# Design review: a nanobody against a plasmid maintenance system killer

Target, the plasmid maintenance system killer from Chloroflexota: MDVAFRSRRLQQRYERSAEATRSWGPDVGRRYIQRVESLFGADRIQDLYQVRAFDLHPLTGDRAGQYAMRLTGQMRLILTIDGDRNVTVEEVTDYHA

Starting nanobody (VHH): QVQLQESGGGLVQAGGSLRLSCAASGRDISNFPMGWYRQAPGKERELVATIFRGGFTIYADSVRGRFTIARDNAKNTVYLQMNSLNPEDTAVYYCNAKYVDGSGSSRESYWGQGTQVTVSS

Here is the predicted structure of the unmutated complex.
């Protein structure tokens, strides 16, 4: 897919594992890189709905129009999606139920 | 430039196994995300499995536990081991390679011609 990053820091954290580790620790950092690689490697966004570990789903309320992908029990990767082949990596954030 | 050639497809009975191969030429694929997709008649092409450069793999839920993707960088080849096949696995199977630089500004996507897998009951 066509992947864009909201910020230069999000892009650097994908490109350099040490930057991801400094930002979020080794576990979240590794999973962030794997999720972004999966975005680049997928043909269409609907392919990633088939990967249950990702728990890809739309968000509601103040985040309507955004999507979440699971990194850990607490951490989420936030995306925006345009069509079926364009995605923007928006942020990594804590999830509070 | 990358050329992908699938092989190992054919007719097999339900419960059987097949191993698909995808030989790459033109470039070393060790840094490429490599994937298998399939398309059944009248259906959209769907993800089966992907292997990433670090050895991380993802599987569609419908094949998890039955199919295994593996990479042999010395042979510039990716494999799909398919076990416990059922008629729903009948499709044309395509190999895919994607190269994206770390900036996300360059995207190269290569597809093979496909190999037919037919599972009879």
């Amino acid at each position: 897919m066509d992947v864009a990053f909201r910020s230069r820091r999000l892009q650097q954290r994908y490109e350099r594992s040490a930057e991801a580790t400094r930002s979020w620790g080794p576990d979240v950092g590794r999973r962030y890189i794997q999720r972004v690689e999966s975005l680049f490697g997928a043909d269409r966004i609907q392919d990633l709905y088939q990967v249950r570990a990702f728990d890809l789903h739309p968000l509601t309320g103040d985040r309507a129009g955004q999507y979440a992908m699971r990194l850990t029990g607490q951490m989420r990767l936030i995306l925006t999606i345009d069509g079926d082949r364009n995605v923007t990596v928006e942020e990594v954030t804590d999830y509070h139920a | 430039q990358v050329q992908l050639q699938e092989s190992g497809g054919g007719l097999v009975q339900a419960g059987g196994s097949l191993r698909l191969s995808c030989a790459a030429s033109g470039r070393d694929i060790s840094n490429f995300p490599m994937g298998w997709y399939r398309q059944a008649p009248g259906k959209e092409r769907e993800l089966v499995a992907t292997i990433f450069r670090g050895g991380f793999t993802i599987y569609a839920d419908s094949v998890r536990g039955r199919f295994t993707i593996a990479r042999d960088n010395a042979k510039n080849t990716v494999y799909l081991q398919m076990n416990s096949l059922n008629p729903e696995d009948t499709a044309v199977y395509y190999c895919n390679a994607k190269y994206v630089d770390g900036s996300g500004s360059s995207r190269e996507s290569y597809w093979g011609q496909g190999t037919q897998v037919t599972v009879s009951s």

The site centred on the target helix spanning Q34 to G41 and continued through the D43–R44 loop to D47, Q50, V51, R52 and F54. The nanobody met it with CDR2, CDR3 and several framework residues. Numbering is sequential along each chain and follows no antibody scheme.

All structures and binding outcomes here were computed by a model, not measured. Each mutant was made from, and compared with, the best design so far, called the reference. Changes were always in the binder.

## P33→I, I58→V, G104→L

With P33→I, I58→V and G104→L, predicted affinity rose sharply, and this mutant became the reference. In CDR3, glycine had only grazed target F40, whereas leucine lay against target F5, Q11 and F40, plausibly covering a hydrophobic patch. In CDR1, I33 reached target G41, where proline had made no lasting contact. In CDR2, V58 kept isoleucine's contacts with target V51 and F54. Binder Y37 and K98 also gained hydrogen bonds to the target G41 backbone, so the gain had several possible sources.

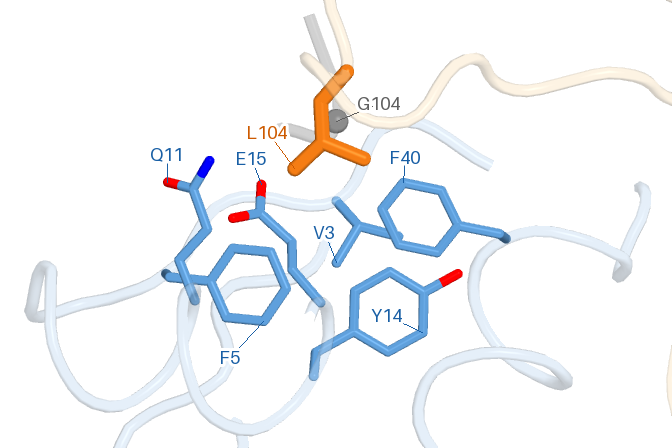
G104→L, with the old side chain in gray, the new in orange, and target residues including F5, Q11 and F40 in blue. Only one of the repeated predictions is pictured each time, with dashes for its possible hydrogen bonds; a bond that most other predictions lack is treated as absent in the text.

## I33→R, F52→L, R107→K

Together, I33→R, F52→L and R107→K were predicted to impair binding severely. The model could not place this mutant reliably. In the reference, I33 had rested on target G41, F52 in CDR2 had covered target E37 and S38, and R107 in CDR3 had formed a salt bridge with target D2. Arginine may have fitted poorly against the helix, but any of the changes could have been responsible.

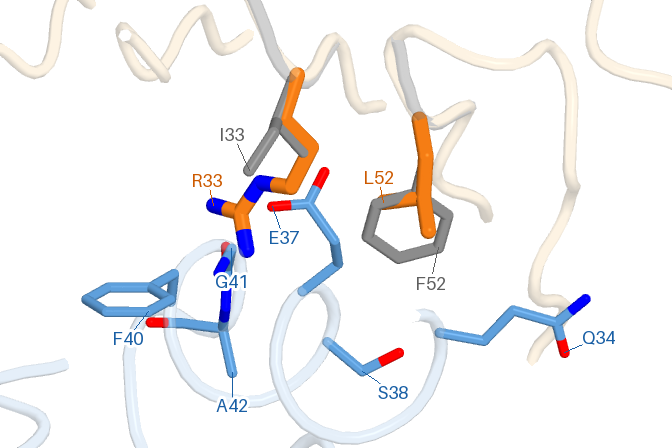
F52→L and I33→R overlaid on the reference pose, near target E37, S38 and G41.

## R53→S, L104→G

Predicted affinity fell steeply with R53→S and L104→G. In CDR2, R53 had formed a salt bridge with target E37 and a hydrogen bond with target Y14; serine offered only a hydrogen bond to that glutamate. Glycine at 104 gave up most of leucine's contact with the target F5–F40 patch. Losing both a charge pair and a nonpolar cover probably accounted for the fall.

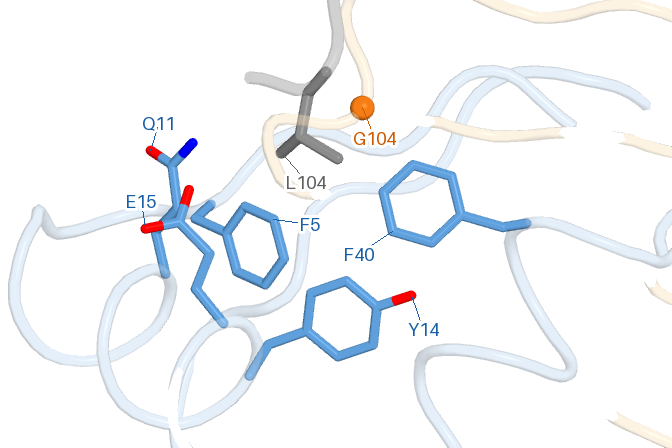
L104→G beside target F5, Q11 and F40.

## K98→Y, V100→M, L104→F

The CDR3 changes K98→Y, V100→M and L104→F made the nanobody much less likely to bind, by the model. No dependable complex emerged. K98 had hydrogen-bonded to the target G41 backbone, while V100 and L104 both met target F40. Three bulkier side chains may have overcrowded this end of the helix.

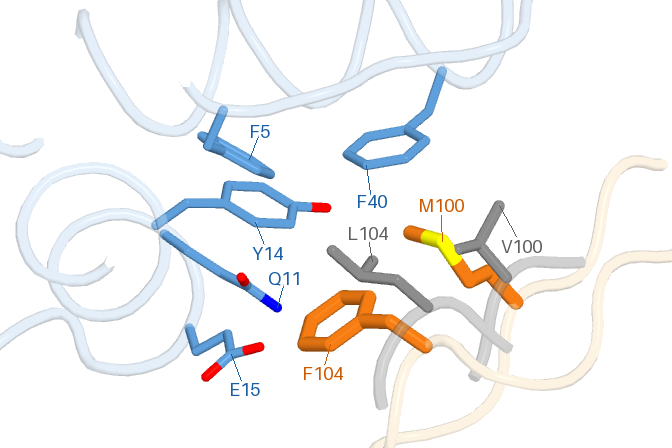
L104→F and V100→M, with target F5, Y14 and F40.

## F52→Y, F56→Y, V100→I

F52→Y, F56→Y and V100→I left predicted affinity about level, and the reference stood. The CDR2 rings kept their places, Y52 on target E37 and S38 and Y56 on target Q34, while I100 stayed on target F40. Y52 added a hydrogen bond to target S38. Possibly offsetting it, the binder lost hydrogen bonds from Y37 and R53, and its R64 approached the similarly charged target R52.

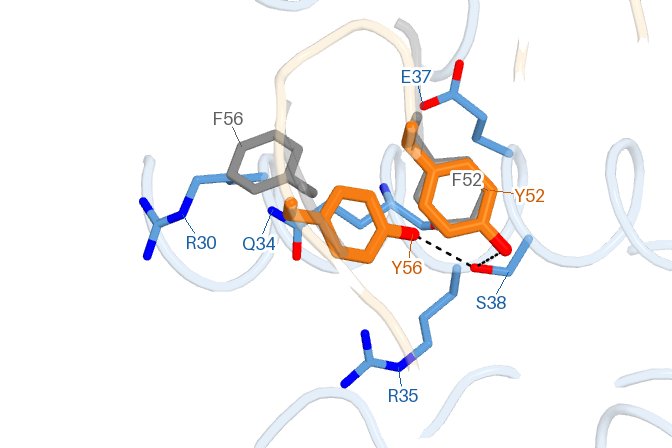
F56→Y and F52→Y alongside target Q34, R35, E37 and S38.

## V58→L, G102→H

V58→L with G102→H was predicted to be harmless but no real help, and neither was kept. Leucine met target V51 and F54 as valine had, suggesting that this hydrophobic spot accepted several aliphatic shapes. In CDR3, G102 had skimmed target E15; histidine lay against target Y14 and hydrogen-bonded to it, with no evident net benefit.

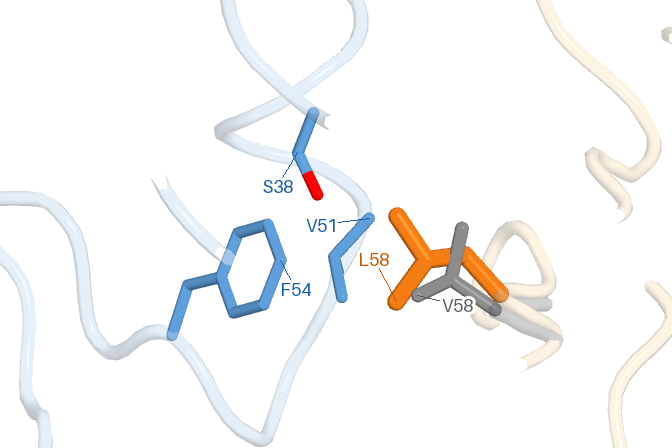
V58→L near target S38, V51 and F54.

## F56→A, Y59→K

The CDR2 pair F56→A and Y59→K was predicted to be very harmful. The mutant's position on the target was uncertain. F56 had leaned on target Q34, whereas Y59 had only brushed target Q50 and V51. Removing the ring at 56 was a plausible cause, although the added positive charge could also have mattered.

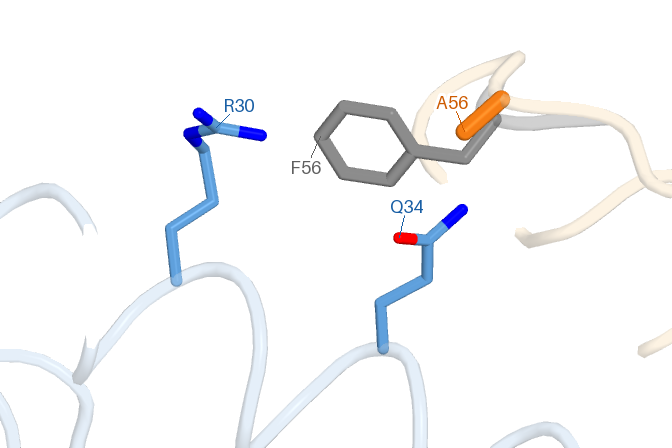
F56→A with target R30 and Q34.

## F56→Y, V100→I

F56→Y and V100→I were predicted to improve binding, and both entered the reference. Y56 retained the ring contact with target Q34 and added a hydrogen bond to target R35. I100 met target F40 as valine had, and binder I33 gained contact with target E37. The earlier mutant that also carried F52→Y had merely broken even, so a hydroxyl at 52 apparently did not help in this background.

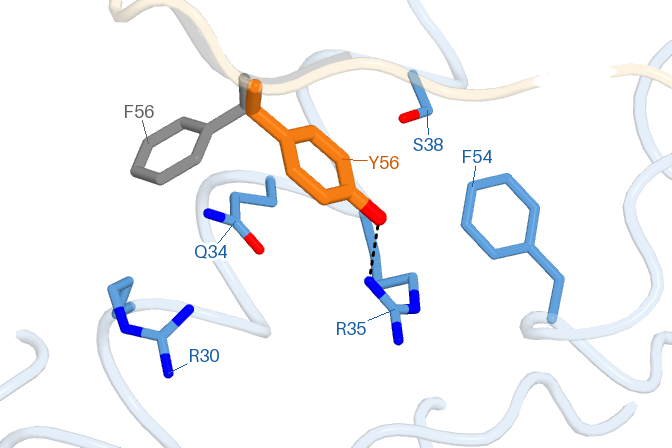
F56→Y among target Q34, R35, S38 and F54.

## S103→G, S105→R, S106→I

After S103→G, S105→R and S106→I, predicted affinity dropped far below that of the reference. These CDR3 positions made little or no target contact before or after. The losses lay elsewhere: binder I33, Y37 and L104 came away from target G41, D43 and Q11, respectively. A change in loop shape or flexibility may have shifted the wider interface.

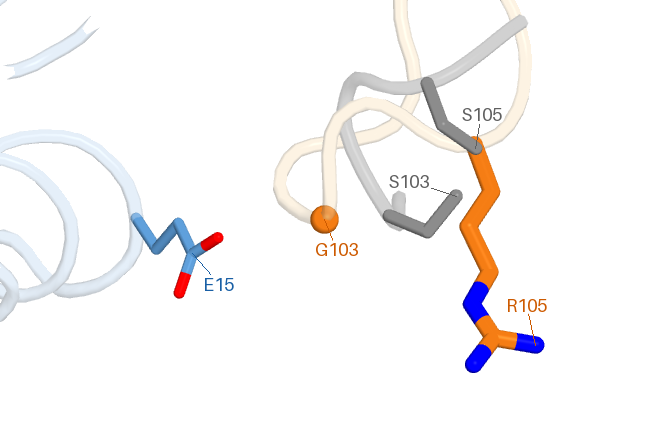
S103→G and S105→R, with target E15.

## S103→G, S106→I

The mutant carrying just S103→G and S106→I was also far less likely to bind, by the model. Neither new residue engaged the target, yet binder I33 lost target E37 and G41, and binder Y37 lost target D43. Arginine at 105 was therefore not needed for a large loss. Glycine may have loosened the backbone next to binder L104.

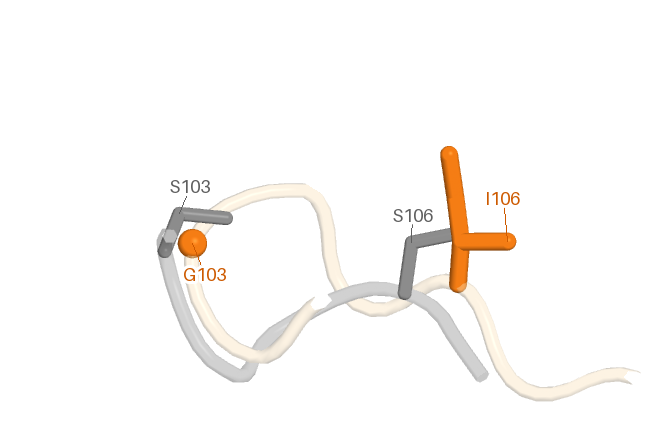
S103→G and S106→I, with no target residue near enough to draw.

## R53→S, Y56→L, I100→P

Combining R53→S, Y56→L and I100→P was predicted to impair binding greatly. The model found no convincing arrangement of the two proteins. The changes removed the charge paired with target E37, the ring and hydroxyl facing target Q34 and R35, and the isoleucine on target F40. Proline may also have distorted CDR3, but these effects could not be separated.

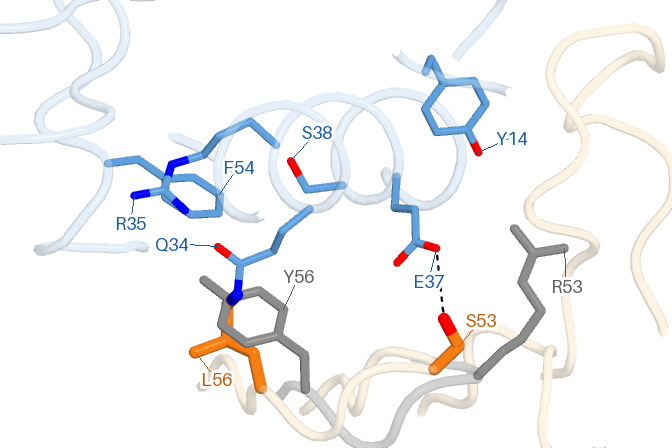
Y56→L and R53→S near target Y14, Q34, R35 and E37.

## D28→T, S106→I, S109→N

Predicted affinity rose with D28→T, S106→I and S109→N, and all three were carried forward. Position 28 in CDR1 and the two CDR3 positions had no persistent target contact in either form, so the contacts did not explain the gain. Because I106 was tolerated here, suspicion for the earlier losses fell more on S103→G.

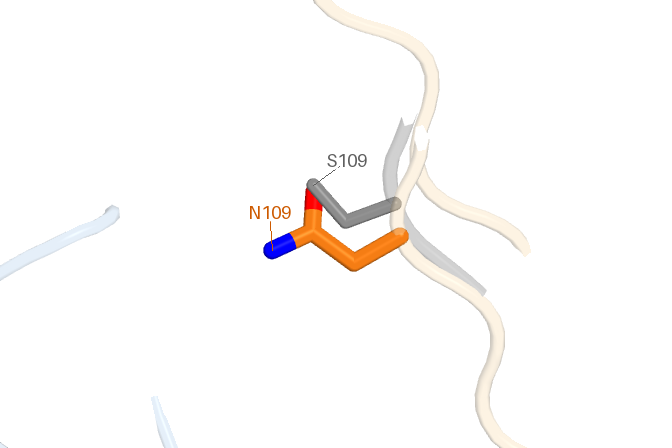
S109→N, with no target residue within drawing range.

## S103→G, L104→G, R107→K

S103→G, L104→G and R107→K lowered predicted affinity. L104 had spanned target F5, Q11, Y14 and F40, while glycine scarcely reached the last of these. Lysine kept the charge at 107 but neither the salt bridge to target D2 nor the hydrogen bond to the target V3 backbone. G103 lost serine's faint contacts too, so a reduced CDR3 footprint was the likely cause.

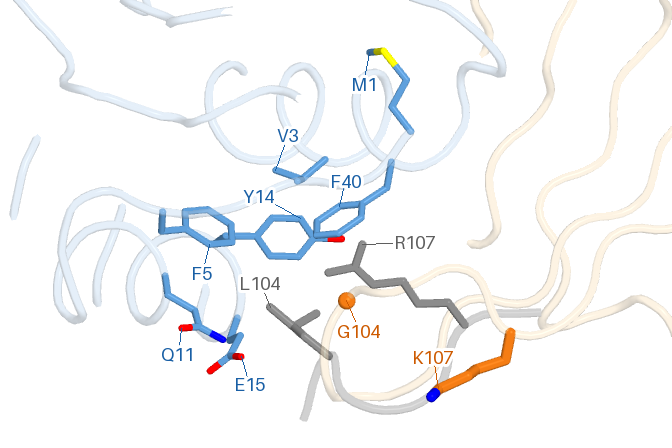
L104→G and R107→K, with target V3, F5, Q11 and F40.

## Y56→A, I100→L, G102→L

By the model, Y56→A, I100→L and G102→L made binding much less likely. The complex could not be predicted with confidence. Previously, Y56 had lain on target Q34, I100 on target F40, and G102 at the edge of target E15. Alanine at 56 had again accompanied a large loss, which suggested a need for the ring without proving it.

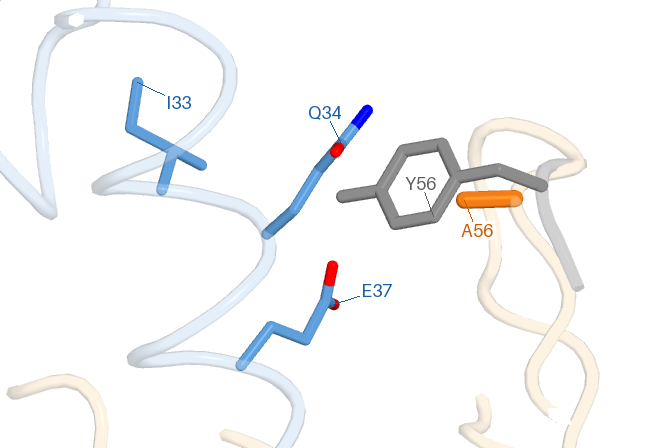
Y56→A superimposed on the reference pose, beside target I33, Q34 and E37.

## I33→V, K98→R, R107→H

I33→V, K98→R and R107→H were predicted to be strongly harmful. No reliable binding geometry was found. The original residues had held target E37 and G41 (I33), the target G41 backbone (K98), and target D2 and V3 (R107). Chemically related replacements may have lacked the reach or shape these contacts needed.

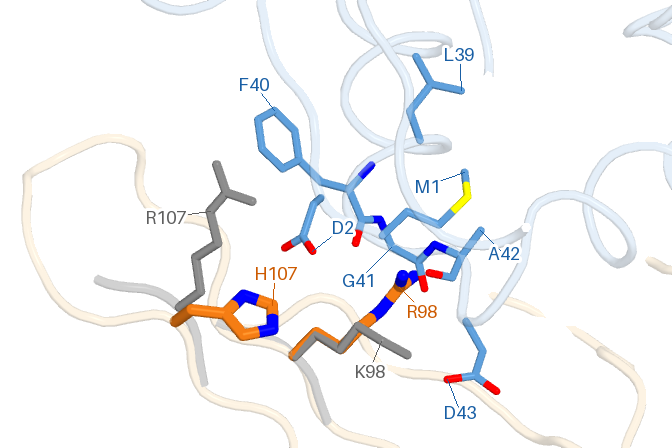
K98→R and R107→H laid over the reference pose, with target D2, F40, G41 and D43.

## I33→N, K98→Y

With I33→N and K98→Y, predicted affinity fell a long way. Asparagine lost isoleucine's contact with target G41 and only skirted target E37. Tyrosine still met target G41, but its hydrogen bond went to the target E37 backbone instead. Glycine leaves a flat spot on a helix, which polar asparagine and a rigid ring may have fitted poorly.

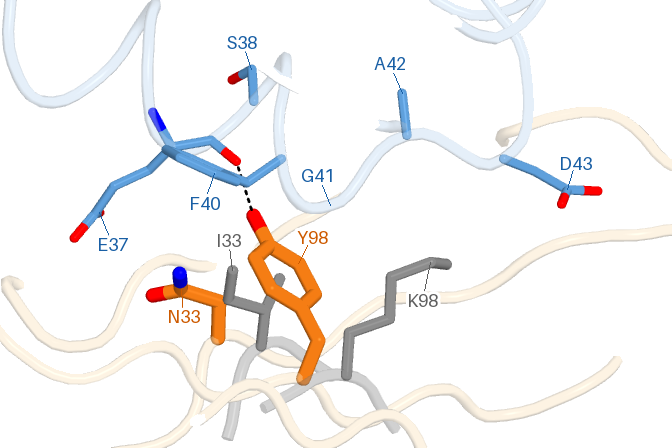
K98→Y and I33→N around target E37, G41 and D43.

## F52→Y, Y59→E, I100→L

F52→Y, Y59→E and I100→L were predicted to be helpful, and the mutant became the reference. Y52 added a hydrogen bond to target S38, E59 remained peripheral to target Q50 and V51, and L100 stayed on target F40. Binder I106 now also reached target F40, and binder R53 gained a backbone hydrogen bond with target E37. Since F52→Y had brought no benefit earlier, the gain may have depended on the combination.

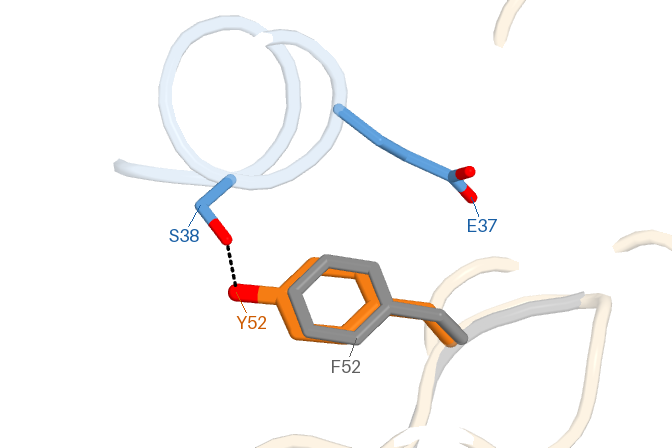
F52→Y next to target E37 and S38.

## I33→M, Y52→F, V58→P

A large fall in predicted affinity followed I33→M, Y52→F and V58→P, and none was kept. Methionine retained target G41 and added target E37, but phenylalanine lost the hydrogen bond to target S38, and proline largely withdrew from target V51 and F54. Binder R53 also lost its backbone hydrogen bond, consistent with proline disturbing CDR2, though no change was tested alone.

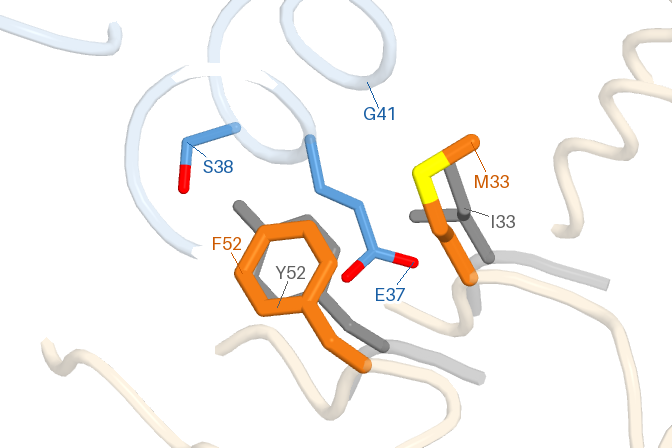
Y52→F and I33→M, with target E37, S38 and G41.

## The resulting design

The best design was the mutant that added F52→Y, Y59→E and I100→L. It had a confidently modelled interface and was predicted to bind far better than the start. In all, it carried D28→T, P33→I, F52→Y, F56→Y, I58→V, Y59→E, V100→L, G104→L, S106→I and S109→N.

Final sequence: QVQLQESGGGLVQAGGSLRLSCAASGRTISNFIMGWYRQAPGKERELVATIYRGGYTVEADSVRGRFTIARDNAKNTVYLQMNSLNPEDTAVYYCNAKYLDGSLSIRENYWGQGTQVTVSS

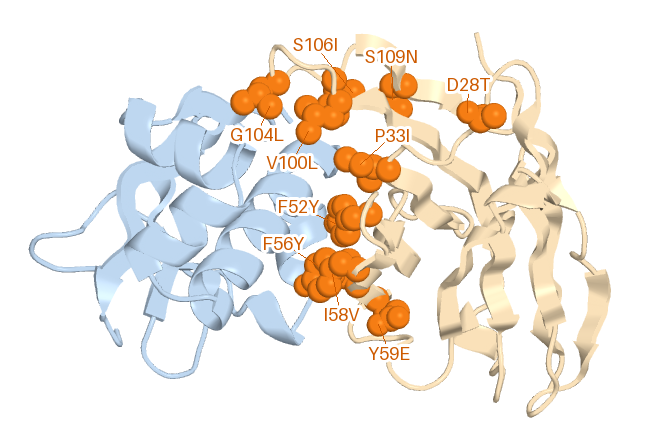
The whole final complex, with the target in pale blue, the binder in pale orange, and side chains that differ from the start as orange spheres.

## What this target wants from a binder

The predictions favored aliphatic side chains around target F40: leucine at binder position 104, extending toward target F5 and Y14, supported by valine, isoleucine or leucine at 100 and, in the final design, isoleucine at 106. At target G41, they favored binder I33 for close contact and K98 for a hydrogen bond to the backbone.

In CDR2, the preferred pattern was arginine at 53 opposite target E37, aromatic rings at 52 and 56 along the helix, and a branched aliphatic residue at 58 against target V51 and F54. Framework residues E44, R45, L47 and D61 completed the interface, meeting target R44, D43, D47 and Q50, respectively, but were never varied. Every mutant that replaced binder R107 fared worse, although that residue was absent from the final contacts.

The predictions disfavored mutants with glycine at 103 or 104, alanine or leucine at 56, serine at 53, proline at 58 or 100, polar residues at 33, or tyrosine or arginine at 98. Because changes always came in groups, these preferences are inferences, firmest where the same pattern recurred in different mutants.